# Swaps in a minibinder against a bacterial GNAT family acetyltransferase

Target, a bacterial GNAT family acetyltransferase: MWHACGLTRPWNDPRADLDQARAGATSTVLVARRAGVVVGTVMAGVDGHRGWVYYLGVQPGEQGRGLGSALLRAAEAWLGAHGARKVQLMVRTGNPVSGFYAGHGYAVQDCLVLGRWLEPAAG

Starting minibinder: SDLELELGDAKVSLERVDDNTVRLTIVADVAYEIDFRPSQPGSPGNFPVRNPIVVEAIIAVLEEFANAGVISRETADEVARRLREALRNQ

Modelled complex:
């Protein structure tokens, strides 16, 4: 089970999104493998001085070994090196993963996130 | 083009997988391979890693694995030192 951070979103193949990010100059993807099997991922993107983290996930069998923290910190280091002064991410309301991010210094921001679909909304 | 270090109870290596990807391999009680892509297709460079952005991401990984006990703090610190020295001496 990909734990956390959007890997369960309606788009069925995060690999295609990750491949596009790997080609981008303002984004990056880290992929962690063990014995040839993907066990963790993270995607980071920079937009001016704001950084974003997406698709952070670690297979359940790998949890508790520091891999999630390692991927997150590597993404943050990449973002900082690209001029990001602040890193943000979105967690669905009620997702218990918020404690993991709080442990890494992430805090709820005093703002609303507003969105608009540019394509038909996923059902 | 590879960097390989054996420190204490861990082996840490870096290799260029292609023009856009550097692979960190950590072999201790478990073995992880983590691929890093530079922010832009880099010029082919001599190993060790010549992209400071990738180096700092690698160091962050090593720090967290040291925090988790996957590698020793001494190993993480020594690899970080060698990577930063390699950047300066390129």

All structures and changes in binding were computed rather than measured.

## Round 1: V30P/E64V

Binder loop residue V30 grazed target R34 and R65, while helix 1 residue E64 lay against target S69, A70 and R73, forming a salt bridge with R73. The variant was predicted to underperform the start, which remained the working design. No reliable complex emerged, and the two swaps could not be separated in this round.

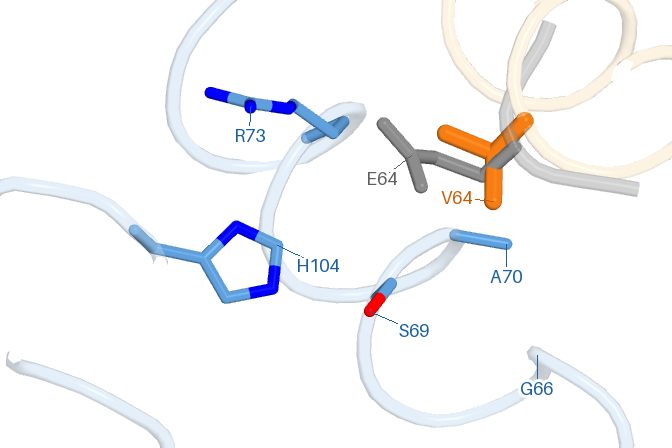
E64V near target S69, A70 and R73, with the old side chain gray, the new one orange and target residues blue. These views use one predicted model apiece and draw its polar contacts as dashes; the description keeps to bonds found in a majority of the models.

## Round 2: F65Y

Binder F65, in helix 1, rested on target G66, L67 and A70. Checked in silico, tyrosine looked like a large downgrade. The binder could not be placed with confidence, perhaps because this close, nonpolar contact left no room for a hydroxyl.

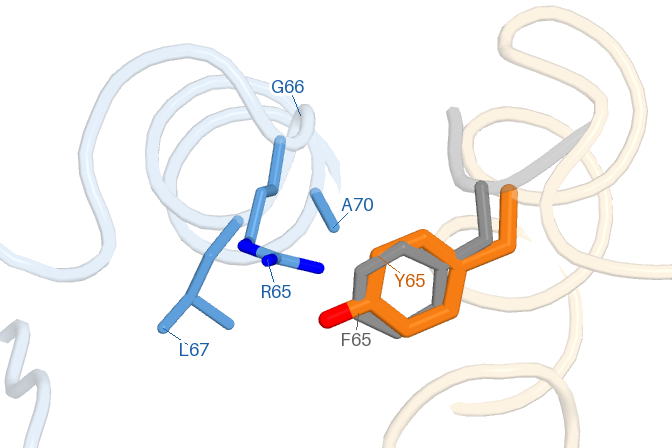
F65Y beside target G66, L67 and A70.

## Round 3: I34R

Binder I34, on strand 4, contacted target A32. Arginine sharply lowered predicted affinity. The binding mode became uncertain, plausibly from the cost of burying a charge against a hydrophobic surface.

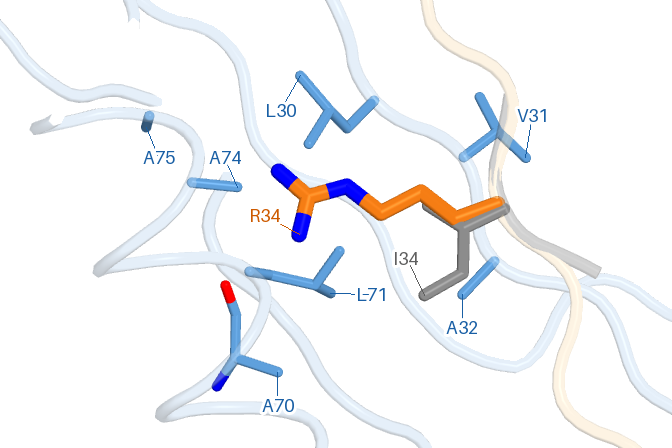
I34R laid onto the earlier pose, near target L30, A32 and L71.

## Round 4: D35Q

On strand 4, binder D35 paired its backbone with target V31 and formed a salt bridge with target R33. The glutamine variant was predicted to fall behind the working design. Backbone pairing survived, but the salt bridge became a hydrogen bond, suggesting that the negative charge mattered.

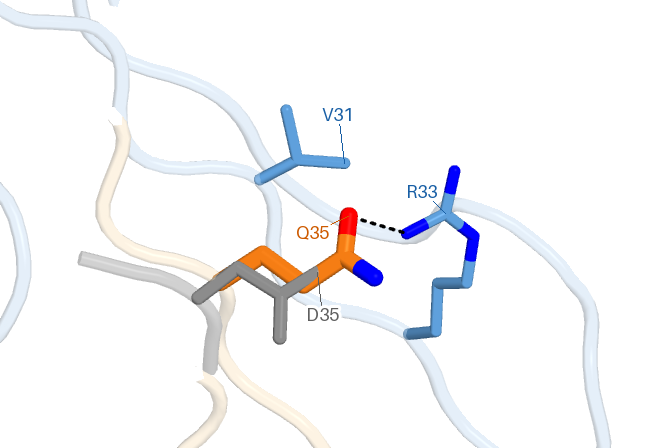
D35Q beside target V31 and R33.

## Round 5: I53Q

Binder I53, in helix 1, sat against target W78, A81 and H82. In silico, glutamine looked like a downgrade. It touched the same residues, while binder S39 traded target H82 for S27. A polar amide probably suited this largely aromatic patch less well.

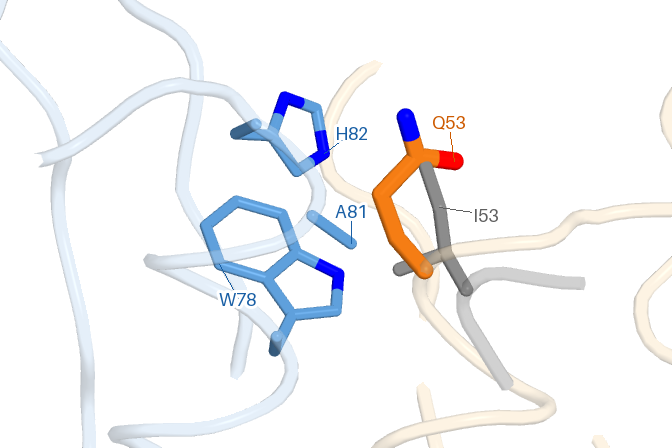
I53Q against target W78, A81 and H82.

## Round 6: I34F

Phenylalanine replaced binder I34, the strand residue touching target A32. Predicted affinity stayed about the same, and the swap was not kept. The ring also reached target L30, L67 and L71, so this hydrophobic pocket apparently accepted extra bulk without rewarding it.

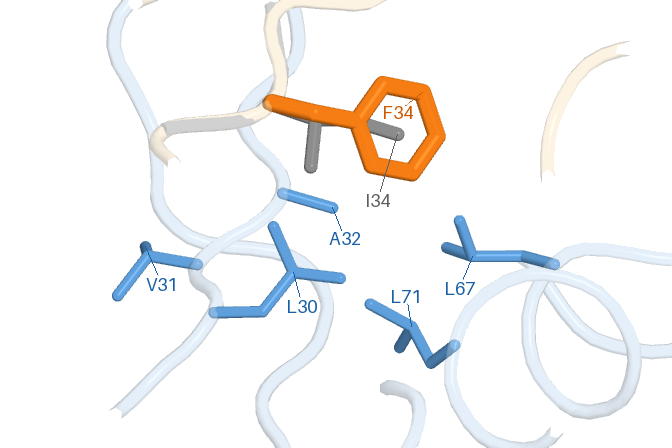
I34F among target L30, A32, L67 and L71.

## Round 7: F65W

Tryptophan replaced binder F65 over target G66, L67 and A70. The variant was predicted to perform far below the working design. It had no dependable pose and, like tyrosine, suggested a site intolerant of a larger aromatic group.

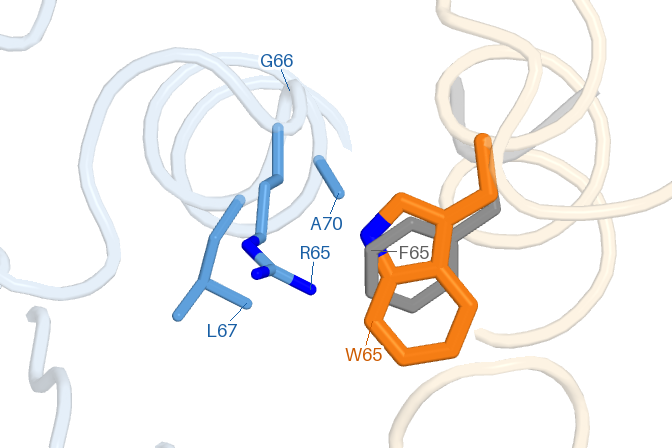
F65W beside target G66, L67 and A70.

## Round 8: I34Y

Binder I34, next to target A32, became tyrosine. Computationally, this looked like a severe downgrade. No convincing complex formed. Since phenylalanine had been tolerated, burial of the added hydroxyl was the likely cause.

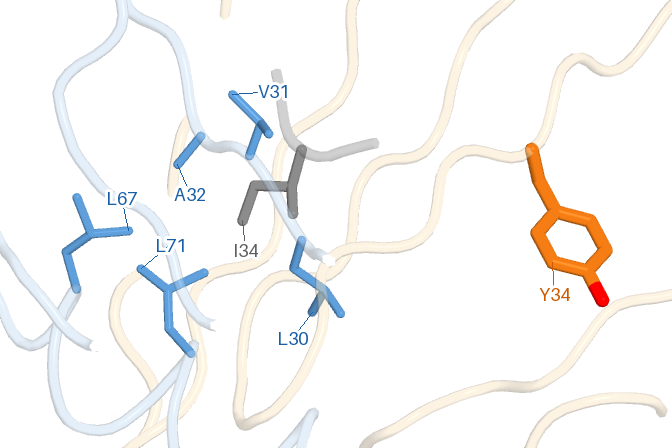
I34Y laid onto the earlier pose, among target L30, A32, L67 and L71.

## Round 9: T21E/I53W/E64Y

Binder T21, on strand 3, had no consistent target contact; I53 touched the target's W78 patch and E64 paired with target R73. Together, the swaps greatly reduced predicted affinity. The pose was unresolved, with crowding and loss of the salt bridge both possible causes.

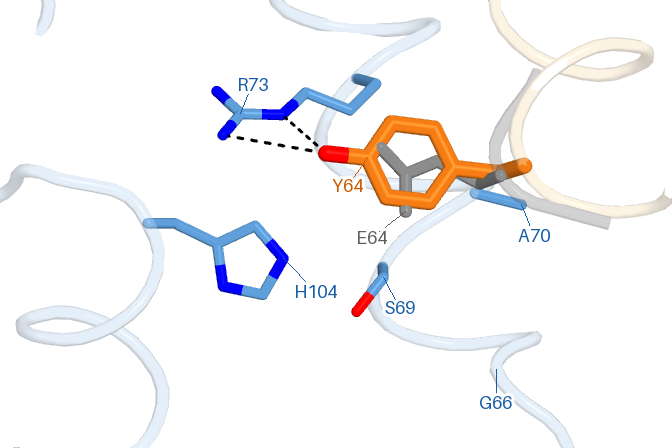
E64Y near target S69, A70 and R73.

## Round 10: E33R/I34G/E64V

Binder E33, on strand 4, shared a backbone hydrogen bond with target R33, while I34 and E64 met target A32 and R73, respectively. The variant was predicted to trail the working design by a wide margin. It lacked a reliable pose. Charge repulsion near target R33, a glycine-loosened strand or the missing salt bridge could each have contributed.

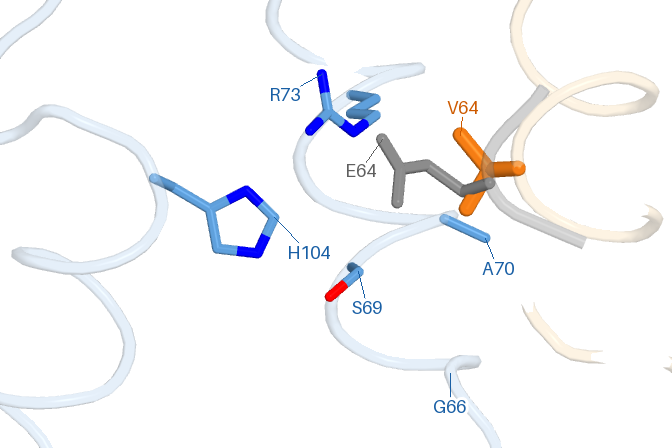
E64V beside target S69, A70 and R73.

## Round 11: F36Y/F65L/V70E

Binder strand residue F36 rested on target L30, F65 covered target G66, L67 and A70, and loop residue V70 brushed target R65. In silico, the combination looked like a major downgrade. Placement became uncertain, possibly because both phenylalanine contacts were altered at once.

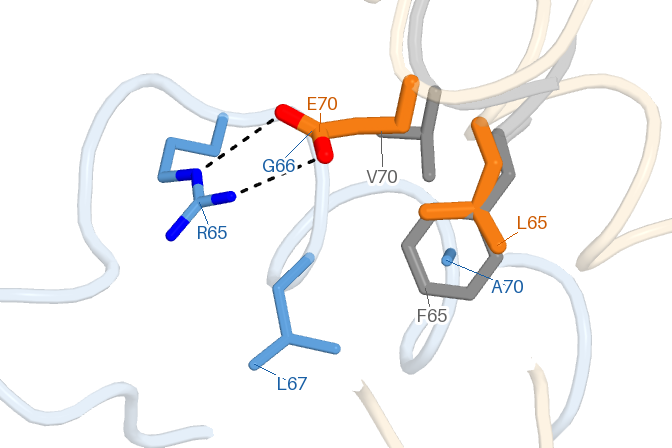
F65L/V70E near target R65, G66, L67 and A70.

## Round 12: D35F/A57L/E64W

Binder D35 and E64 formed salt bridges with target R33 and R73, and helix residue A57 faced target A74. The swaps cut predicted affinity steeply, so the starting sequence was still the working design. No trustworthy pose remained, perhaps because both bridges were removed while bulk was added.

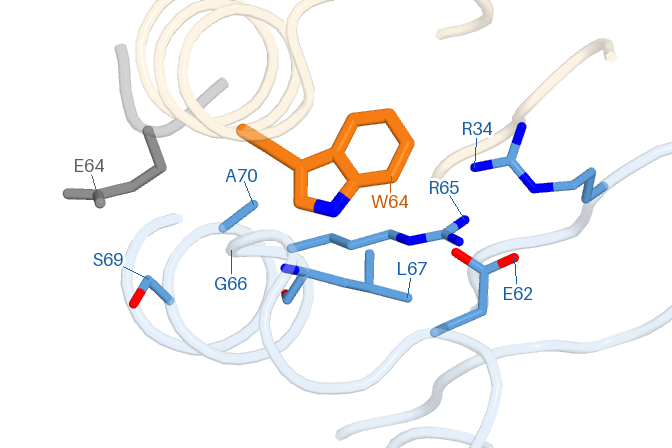
E64W near target R65, G66, S69 and A70.

## Round 13: V30P

Binder V30, in slight contact with target R34 and R65, became proline. The variant was predicted to outperform the working design and replaced it. P30 settled against target R34, and binder R37 gained a backbone hydrogen bond with target V29, although binder S39 left target H82. Proline may have steadied the loop. The result also implicated E64V in the round 1 loss.

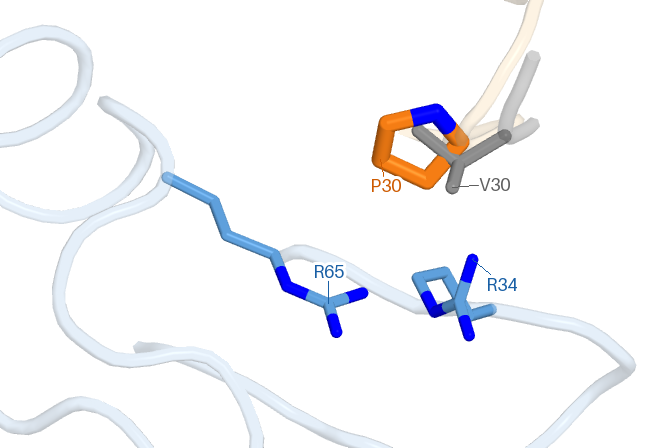
V30P beside target R34 and R65.

## Round 14: I34G/S39E/E64V

Binder I34 now touched target L30 and A32, loop residue S39 hydrogen-bonded to target S27, and E64 still paired with target R73. When modelled, the swaps looked like a large downgrade. The complex was poorly defined, plausibly because packing and polar contacts were disturbed together.

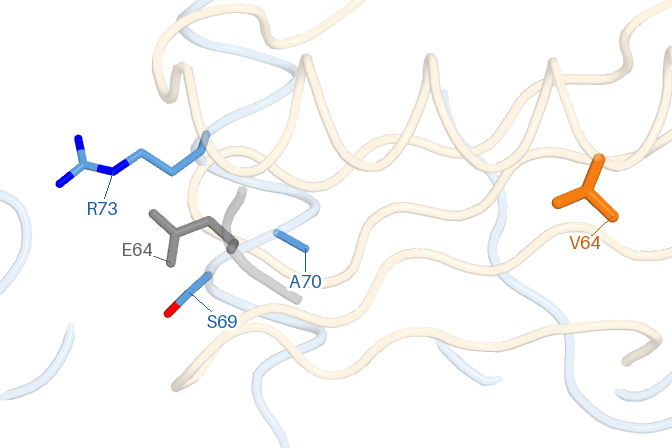
E64V laid onto the earlier pose, near target S69, A70 and R73.

## Round 15: S39L/S43L

Of these binder loop serines, S39 bonded to target S27 and S43 had no lasting partner. The leucines strongly lowered predicted affinity. No pose was credible. Loss of the small, polar S39 was a plausible cause, though it was not isolated.

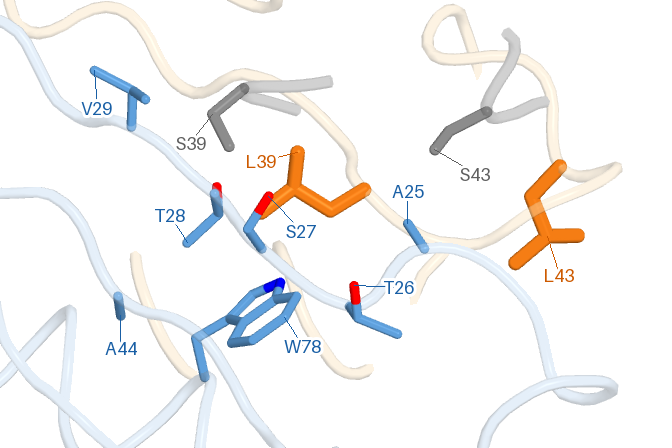
S39L/S43L laid onto the earlier pose, near target A25, S27 and W78.

## Round 16: P30V/R37I/P38W

Binder P30 lay against target R34. On strand 4, the binder's R37 backbone bonded to target T28 and V29, and P38 skimmed target S27 and T28. The variant was predicted to far outperform the working design and was carried forward, undoing V30P.

I37 kept the backbone bonds and added packing against target V29, while binder S39 gained hydrogen bonds to the target S27 backbone. Binder W38 and V30 made only glancing contact. Strand-favoring isoleucine, removal of P38 and one less positive charge near target R22 may all have helped extend the strand pairing, but no swap could be credited alone.

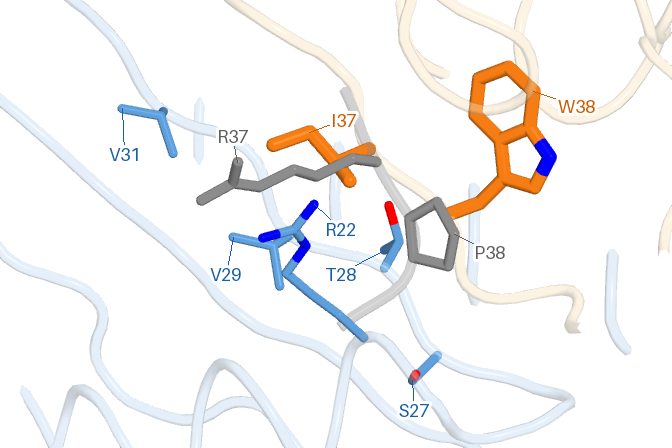
R37I/P38W near target R22, S27, T28 and V29.

## Round 17: I53V

Binder I53, against target W78, A81 and H82, was shortened to valine. In silico, this looked like a wash, and isoleucine was retained. Valine reached the same residues, suggesting that a smaller branched hydrocarbon sufficed.

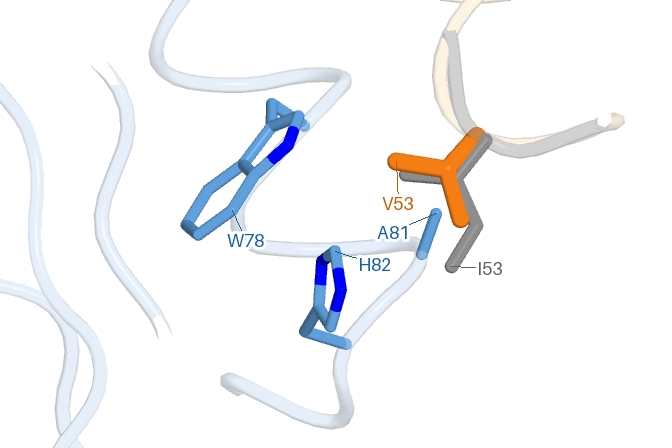
I53V against target W78, A81 and H82.

## Round 18: I53L/A68S

In binder helix 1, I53 occupied the same patch and A68 lightly touched target R65 and G66. The pair left predicted affinity essentially unchanged and was not adopted. L53 lost target W78 and binder F65 lost target G66, while S68 bonded to the target R65 backbone, so gains and losses may have cancelled.

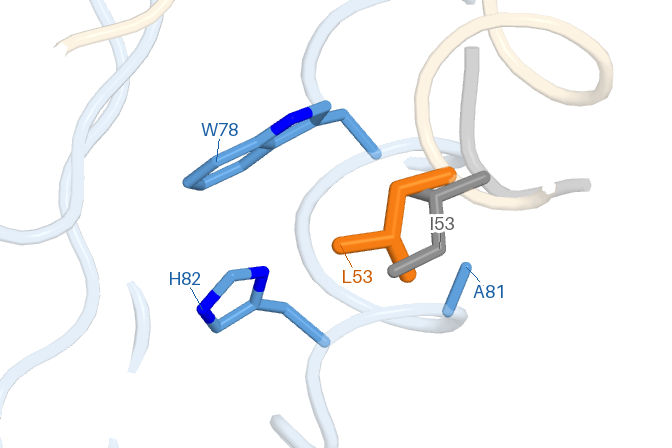
I53L near target W78, A81 and H82.

## Round 19: G42E/V61L

Binder loop residue G42 had no regular target contact, and helix residue V61 touched target A70. The variant was predicted to outperform the working design and was kept. L61 spanned target A70 and A74, and binder S39 gained a bond to the target A25 backbone. Binder I34, A60 and F65 lost contact with target L30, R73 and G66, respectively. Leucine may have filled the space between the helices better, but E42, still without a steady partner, could have acted indirectly.

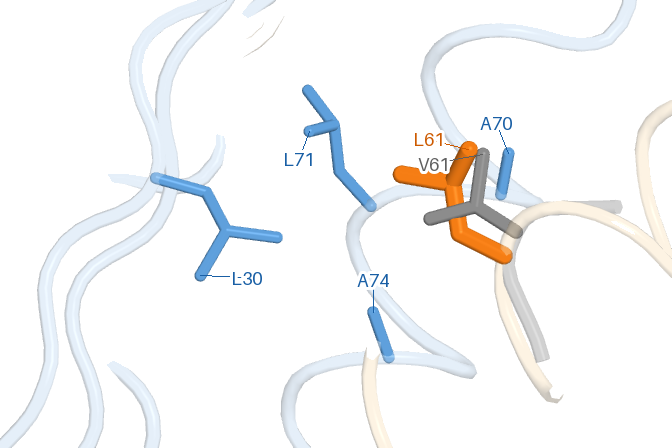
V61L among target L30, A70, L71 and A74.

## Final design: R37I/P38W/G42E/V61L

The best design overall: SDLELELGDAKVSLERVDDNTVRLTIVADVAYEIDFIWSQPESPGNFPVRNPIVVEAIIALLEEFANAGVISRETADEVARRLREALRNQ

It was predicted to bind far better than the start, with a confidently modelled interface.

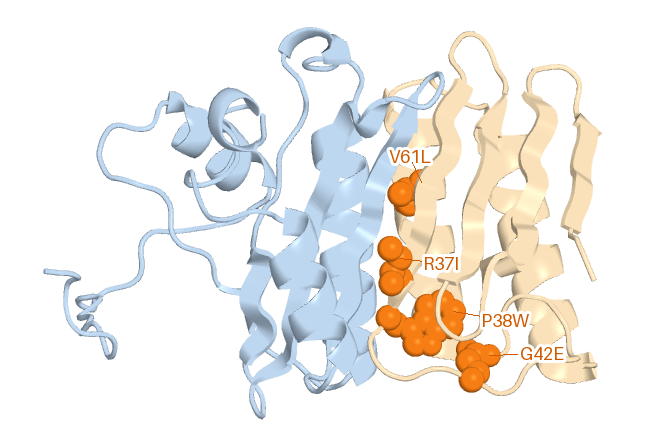
The final complex, with the target pale blue, the binder pale orange and side chains that differ from the start as orange spheres.

## What the predictions favored

The predictions favored a binder strand paired along target S27 to R33, through the backbones of binder positions 33, 35, 37 and 39. Position 34 needed a nonpolar side chain, isoleucine or phenylalanine, and position 35 did better with an acid facing target R33. Binder Y32 and F36 supplied aromatic packing, and S39 hydrogen-bonded to the target loop. The largest step came with I37 and W38, introduced alongside the return of V30.

On the binder helix, the preferred residues were a branched hydrophobe at 53 against the target's W78 patch, glutamate at 64 and phenylalanine at 65. E64 still lay against target R73 in the final model, though without the salt bridge. The best design also placed A57 and L61 against target A74, the leucine having arrived with E42.

The predictions argued against arginine or tyrosine at binder position 34, glutamine at 35 or 53, valine at 64 and larger aromatics at 65. Glycine at 34 and replacements of S39 appeared only in combinations, all strongly disfavored.